The target is a response regulator transcription factor from Chloroflexota, or possibly one domain of it. Its site is a stretch of helical surface bordered by charged loops, and the binder is a 76-residue helical miniprotein.

Target sequence: MPATILIVEDHDVVRKSLREWLGAVFPSFDLVEAATGEEAVTLARERPLRAVVMDIGLPQMSGIEATRRIKQAAPATEVVILTIHEGAAYRADATAAGASAYVPKRKMRALLVPTLTALLRTQEESCAAA

Starting binder: SRKELIRRLFTRLFRSKDEKQARRIFDVLAVLSLTPEGLREAIEVYKEVAAEAEAAGITSSLEAARAMREMIEDAQ

This is the structural model for those sequences.
């Protein structure tokens, strides 16, 4: 049973490109998509998600609020915020909501894969020890 | 073509006065640059568009335009 990574981004082309890229890097994972924070929260409640890549700038429900709800429903799910915003207030809000990491989009080519890799390995090691 | 799309996006990005629009353009350029081929084309087009903008006296102070410039310069 492959573990699942959810990609949350409202722009269709951007979301599909991220899925293709991360799918090539993490071929053993099942990659699924959501276009809204509401959809992401629903998916997190319906099925186990190992990790979520979450854009903040979603319509209606922000990615910060979606993160909070996902962590309440599924505390073991790792949430990585991926956003153009680099302000300290955004980072603080993401941390308070339970985000596991915060990756600026201008640095995603260099940082997103290593960040996910570290989080996925750490939880896998904890699970195996149990 | 991908290169023609990248050129249109850079041109719009550096002429945009709307930060929301610029952020959407940034997002598309950023994902097009994830592949080695896309990145090479983005660097090439950026140099051409930046030279044209400088010759025309066009500059952008928008956050997304600065973020894109930094991303491309760091990749070089």
């Amino acid at each position: 049973m492959p573990a699942t990574i959810l990609i949350v981004e409202d722009h269709d082309v951007v979301r599909k490109s991220l899925r293709e890229w991360l799918g090539a890097v993490f071929p053993s994972f099942d990659l699924v998509e959501a276009a809204t924070g509401e959809e992401a929260v629903t998916l997190a409640r319906e099925r186990p998600l190992r990790a979520v890549v979450m854009d903040i700038g979603l319509p209606q429900m922000s990615g910060i609020e979606a993160t909070r709800r996902i962590k309440q429903a599924a505390p073991a799910t790792e949430v990585v915020i991926l956003t153009i915003h680099e302000g300290a207030a955004y980072r603080a809000d993401a941390t308070a909501a339970g985000a596991s990491a915060y990756v600026p989009k201008r640095k995603m080519r260099a940082l997103l894969v290593p960040t996910l890799t570290a989080l996925l390995r750490t939880q896998e090691e904890s699970c195996a020890a149990a | 073509s991908r290169k023609e799309l990248i050129r249109r996006l850079f041109t719009r990005l550096f002429r945009s006065k709307d930060e929301k629009q610029a952020r959407r353009i940034f997002d598309v350029l950023a994902v097009l640059s994830l592949t080695p081929e896309g990145l090479r084309e983005a660097i090439e087009v950026y140099k051409e568009v930046a030279a044209e903008a400088e010759a025309a006296g066009i500059t952008s102070s928008l956050e997304a335009a600065r973020a894109m410039r930094e991303m491309i310069e760091d990749a070089q």

On the target, V13, V14, S17, L18, W21, M108 and R109 sit in helices, E9 in a strand, and D10, H11, D55, I84, H85, K105, R106 and K107 in loops. Every structure and every verdict on binding here is computed, not measured. Swaps are always in the binder, and each mutant is compared with the baseline, the best design so far.

P36, in the binder's helix 3, has no steady contact, and A67, in helix 4, grazes the target's R106. Would you agree that P36E+A67S is a better binder in the model? The prediction agrees, by a wide margin, and this becomes the baseline. E36 forms a salt bridge with the target's R109, S67 rests against I84, and the binder's S33 and L34 gain backbone hydrogen bonds to R109. Securing that arginine may help, though neither swap is tested alone.

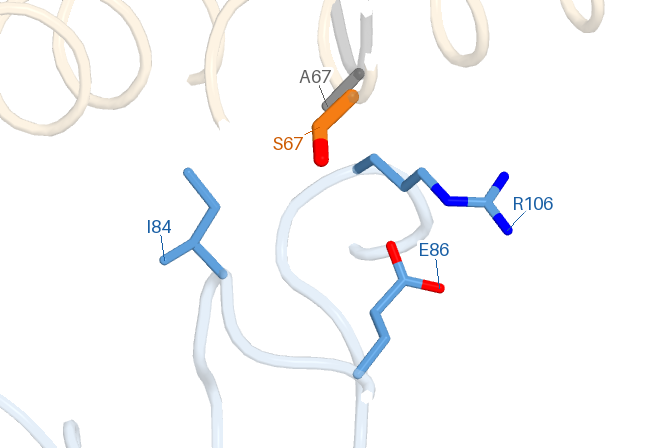
A67S near the target's I84, E86 and R106, with the old side chain gray, the new one orange and target residues blue. Each close-up shows one of several predicted models, with close polar atoms joined by dashes; the text goes by what most predictions agree on, which may be fewer bonds.

A30, in helix 2, brushes the target's M108, while L39, in helix 3, leans on R109. Would A30G+L39I be expected to raise or lower binding? It is predicted to lower it. Both positions keep their contacts, but L34's backbone bond to R109 disappears. Glycine and isoleucine favor helices less than the residues they replace, which may loosen this region.

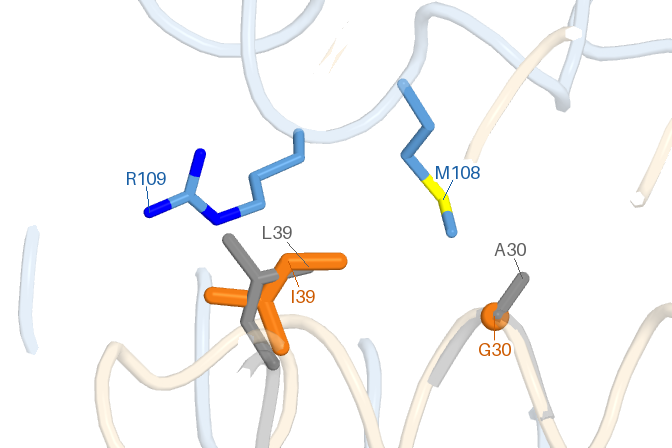
L39I and A30G beside the target's M108 and R109.

R23, in helix 2, lies against the target's I84. E70, in helix 4, pairs with R106 but sits near the like-charged E86. Is R23Q+E70L worth making for tighter predicted binding? Yes, binding is predicted to improve, and both swaps join the baseline. Q23 keeps the I84 contact, and L70 lies along R106. Relieving repulsion from E86 may outweigh the lost salt bridge, though Q23 could also contribute.

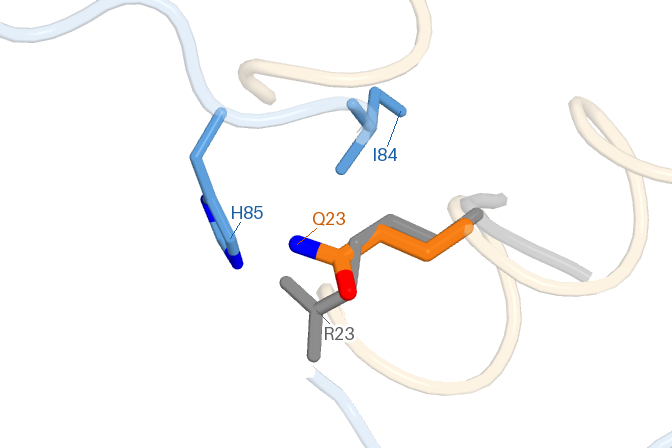
R23Q next to the target's I84 and H85.

In this baseline, E36 only skims the target's R109, E54 in helix 3 has no steady contact, and L70 touches R106. Would you expect E36P+E54R+L70R to bind less well? Yes, much weaker binding is expected, with no reliable placement on the target. An arginine at 70 would plausibly repel R106, and proline gives up the acid near R109.

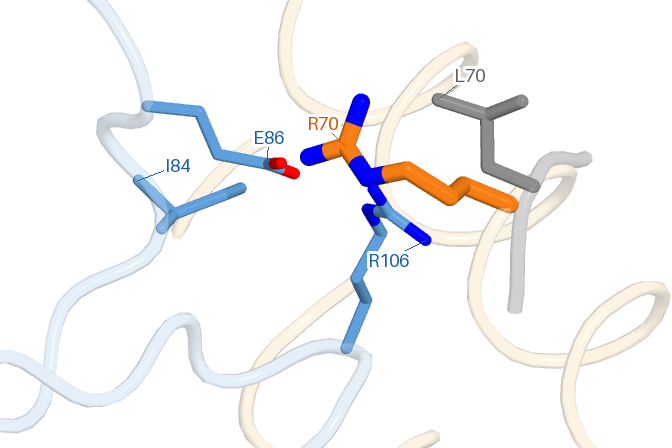
L70R laid onto the earlier design's pose, with the target's I84, E86 and R106.

Q23 touches the target's I84, and V31, in helix 2, nestles against V14, S17 and L18. How would a binder carrying Q23E+V31S fare? It is predicted to do far worse than the baseline. E23 still reaches I84, but S31 retains only V14. The binder's R24 also loses D10 and H11, and its D27 loses V14. Serine is probably too small and polar for this largely hydrophobic patch.

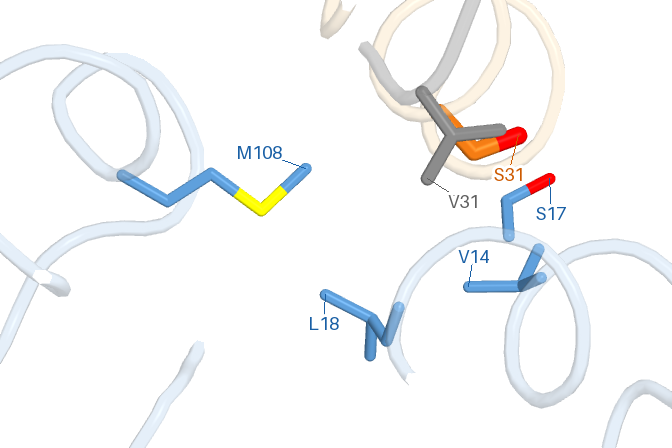
V31S among the target's V14, S17, L18 and M108.

E36 grazes the target's R109, while E63, in helix 4, rests on H85 and hydrogen-bonds to it. Does E36Q+E63I send predicted binding up, down or flat? Down, in the model. Q36 hydrogen-bonds to R109 and I63 shifts to I84, but the binder's R24 loses its salt bridge to D10, and L34 leaves M108. Those distant losses suggest a subtly altered fit.

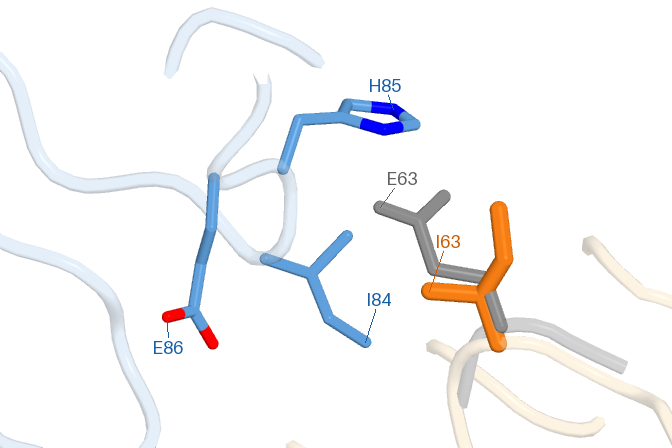
E63I beside the target's I84, H85 and E86.

A30 brushes the target's M108. L34, in helix 2, contacts W21, M108 and R109, and D74, in helix 4, forms a salt bridge with R106. Suppose someone predicts that A30T+L34M+D74L is a better binder: do you agree? The model disagrees, rating it far worse and finding no convincing pose. Threonine and methionine may fit poorly around M108, while leucine cannot replace the charge pair.

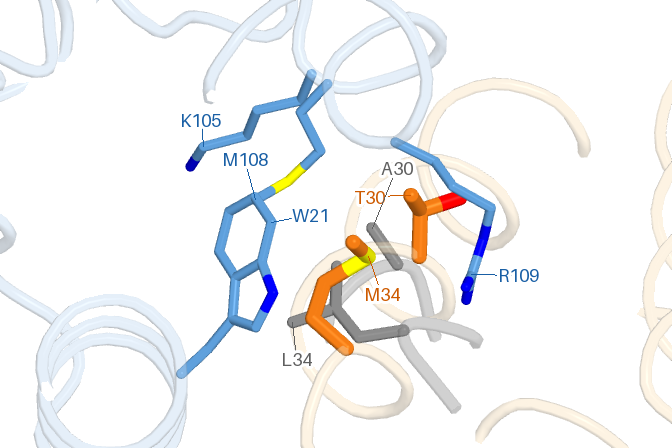
L34M and A30T with the target's W21, K105, M108 and R109.

With E36 skimming the target's R109 and D74 paired with R106, is E36D+D74G predicted to raise or lower binding? It is expected to lower it, and sharply. D36 makes a salt bridge with R109, but G74 has no steady contact. The binder's R24 also loses D10, and V31 loses L18. A new charge pair seems unable to compensate, perhaps because glycine both releases R106 and weakens the helix.

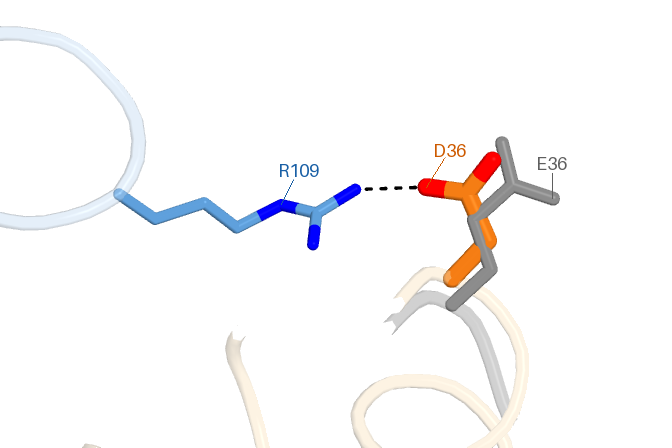
E36D next to the target's R109.

D27, in helix 2, touches the target's V14 and forms a salt bridge with K105, close to the acidic E9 and D55. L34 sits against W21, M108 and R109. Is D27H+L34D worth synthesizing? No, it is predicted to bind far worse, and no dependable pose emerges. Histidine removes the charge facing K105, and aspartate puts a charge on a greasy surface. Either could be costly.

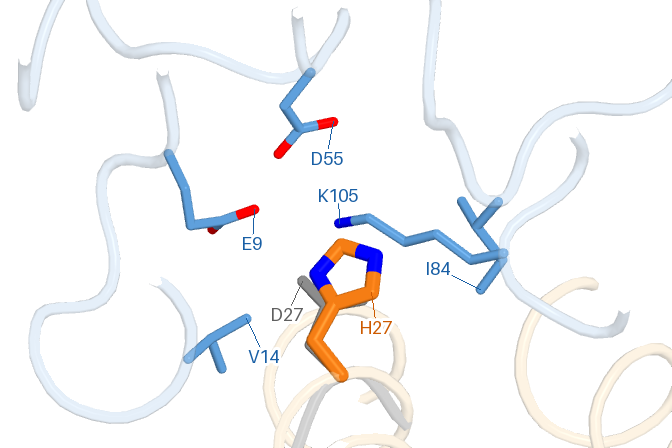
D27H laid onto the earlier design's pose, with the target's E9, V14, D55, I84 and K105.

Also in helix 2, R24 pairs with the target's D10 and leans on H11, while F26 spans I84, K105 and R106. Should we expect weaker binding from R24K+F26I? Yes, far weaker binding is predicted, and the placement becomes uncertain. Although charge and hydrophobicity are conserved, lysine lacks arginine's flat, hydrogen-bonding tip, and isoleucine may cover less than the aromatic ring.

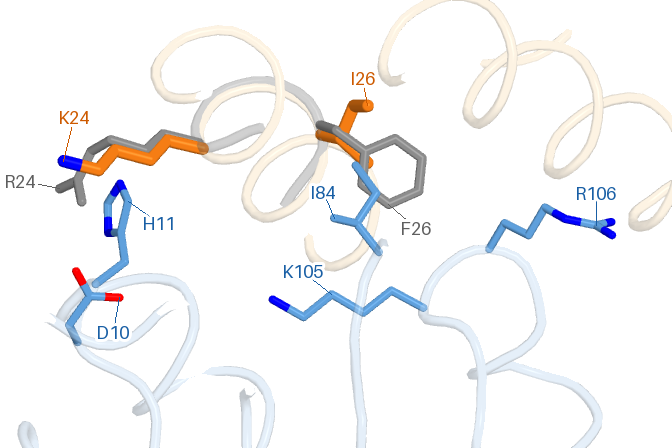
F26I and R24K laid onto the earlier design's pose, with the target's D10, H11, I84, K105 and R106.

R24 holds the target's D10 and H11, and L70 and D74 both engage R106. How would R24Y+L70S+D74S compare with the baseline? Much worse in the model, with no trustworthy pose. Tyrosine cannot form a salt bridge with D10, and the serines offer R106 neither charge nor much surface, so separate anchors probably weaken together.

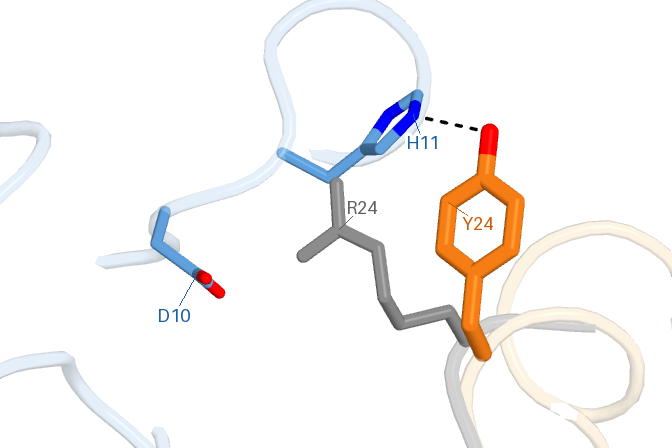
R24Y beside the target's D10 and H11.

R24 and D27 pair with the target's D10 and K105, respectively, and L70 lies along R106. Is it up, down or flat for R24Y+D27A+L70V? Far down, by prediction, and the binder finds no clear position. Alanine would ease repulsion from the target's E9 and D55, but losing both charge pairs and shortening the side chain at 70 presumably costs more.

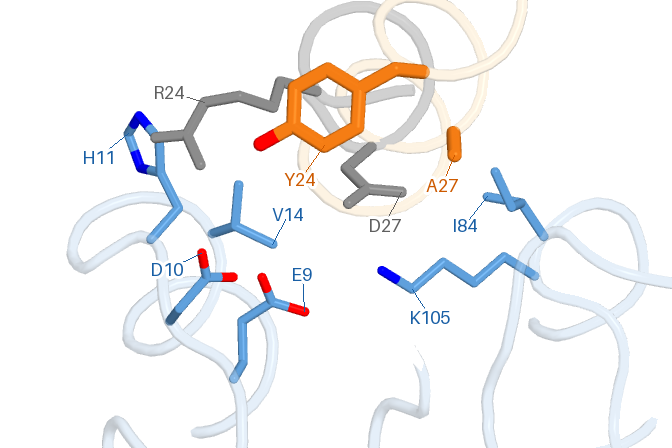
D27A and R24Y with the target's E9, D10, H11, V14, I84 and K105.

Q23 rests on the target's I84, and V45, in helix 3, has no steady contact. Would you agree with a prediction that Q23E+V45I binds better? The model disagrees: it is about equal, so the baseline stays. E23 keeps I84, and I45 gains no steady contact. Glutamate seems tolerated here, which points to V31S as the likely cause of the drop in Q23E+V31S.

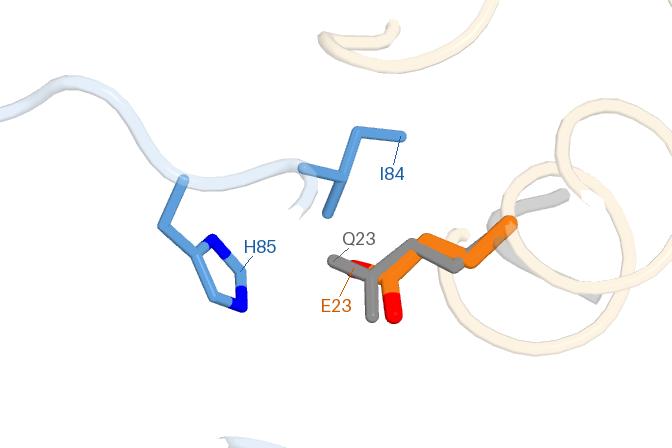
Q23E near the target's I84 and H85.

L5 and F10, in helix 1, have no steady target contact, and E63 hydrogen-bonds to the target's H85. Would L5R+F10L+E63L be expected to raise or lower binding? It is predicted to raise it, and the baseline takes all three swaps. R5 just reaches the target's V13, L10 remains without steady contact, and L63 settles against I84. That hydrophobic pairing may help, but I63 also touched I84 in a mutant predicted to be weaker, so leucine's shape or the accompanying swaps could matter.

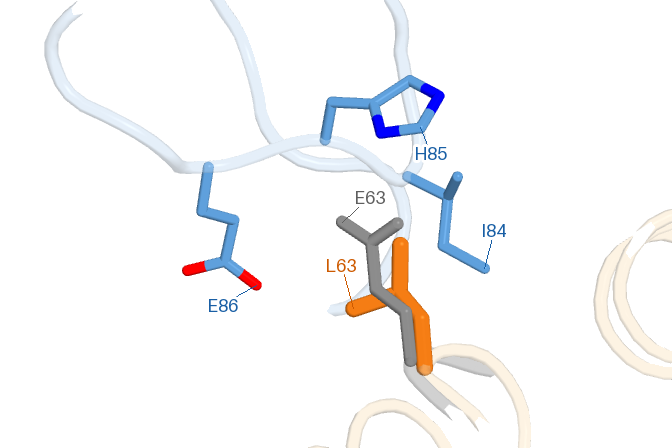
E63L beside the target's I84, H85 and E86.

R24 still pairs with the target's D10, and D27 with K105. Is R24M+D27I worth making? No, predicted binding is much worse, with no credible pose. Hydrophobic side chains could touch the target's H11 and V14, but would probably leave its charged groups poorly satisfied.

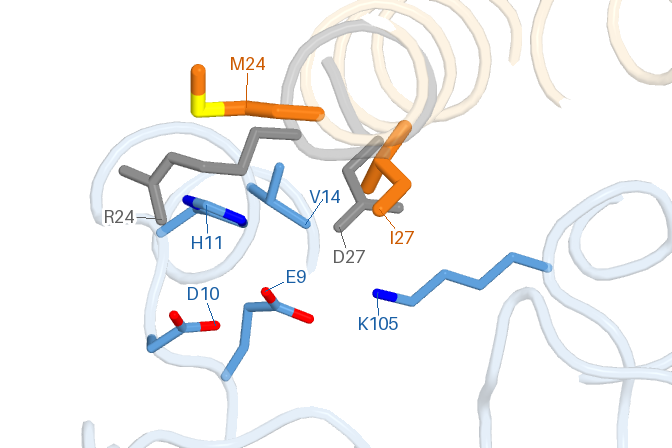
D27I and R24M with the target's E9, D10, H11, V14 and K105.

L10 has no steady contact, while D27 touches the target's V14 and K105. Would you expect L10F+D27E to bind less well? Yes, far weaker binding is expected. The restored F10 has no steady contact either. E27 keeps the K105 salt bridge and stays near E9 and D55, but loses V14, and the binder's S67 leaves I84. The longer acid may disturb the fit, though the reversion could share responsibility.

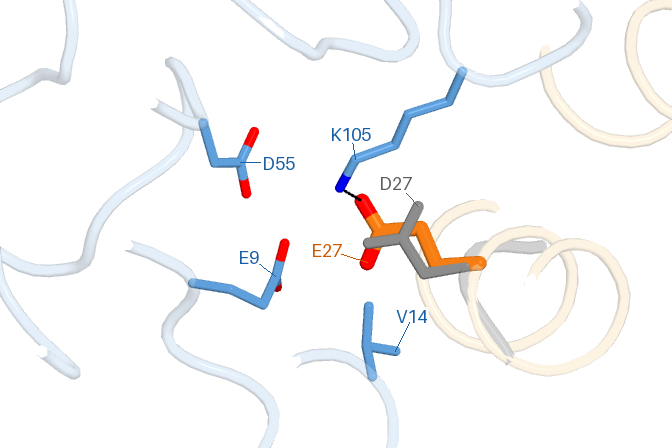
D27E with the target's E9, V14, D55 and K105.

The best design carries L5R+F10L+R23Q+P36E+E63L+A67S+E70L. It is predicted to bind far better than the start, with a confidently modelled interface.

Final binder: SRKERIRRLLTRLFRSKDEKQAQRIFDVLAVLSLTEEGLREAIEVYKEVAAEAEAAGITSSLLAARSMRLMIEDAQ

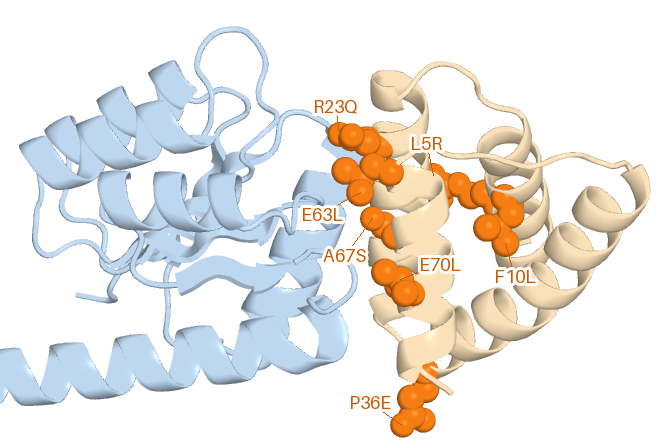
The final complex, with the target pale blue, the binder pale orange and side chains that differ from the start as orange spheres.

What does this target want? The predictions favor preserving the binder's helix 2: arginine at 24 for the target's D10 and H11, a short acid at 27 for K105, an aromatic ring at 26 across I84, K105 and R106, and hydrophobic V31 and L34 against the surface running from V14 to W21 and M108. Around that core, they favor L63 and S67 beside the target's I84, L70, M71 and an acidic D74 around R106, and E36 and L39 near R109. Position 23 appears to accept glutamine or glutamate.

The predictions disfavor polar residues at 31 or 34, uncharged ones at 24, 27 or 74, a positive charge at 70, and glycine in the contact helices. Even conservative swaps in helix 2 deserve caution. Because every mutant combines swaps, these preferences are inferences, firmest where several mutants agree.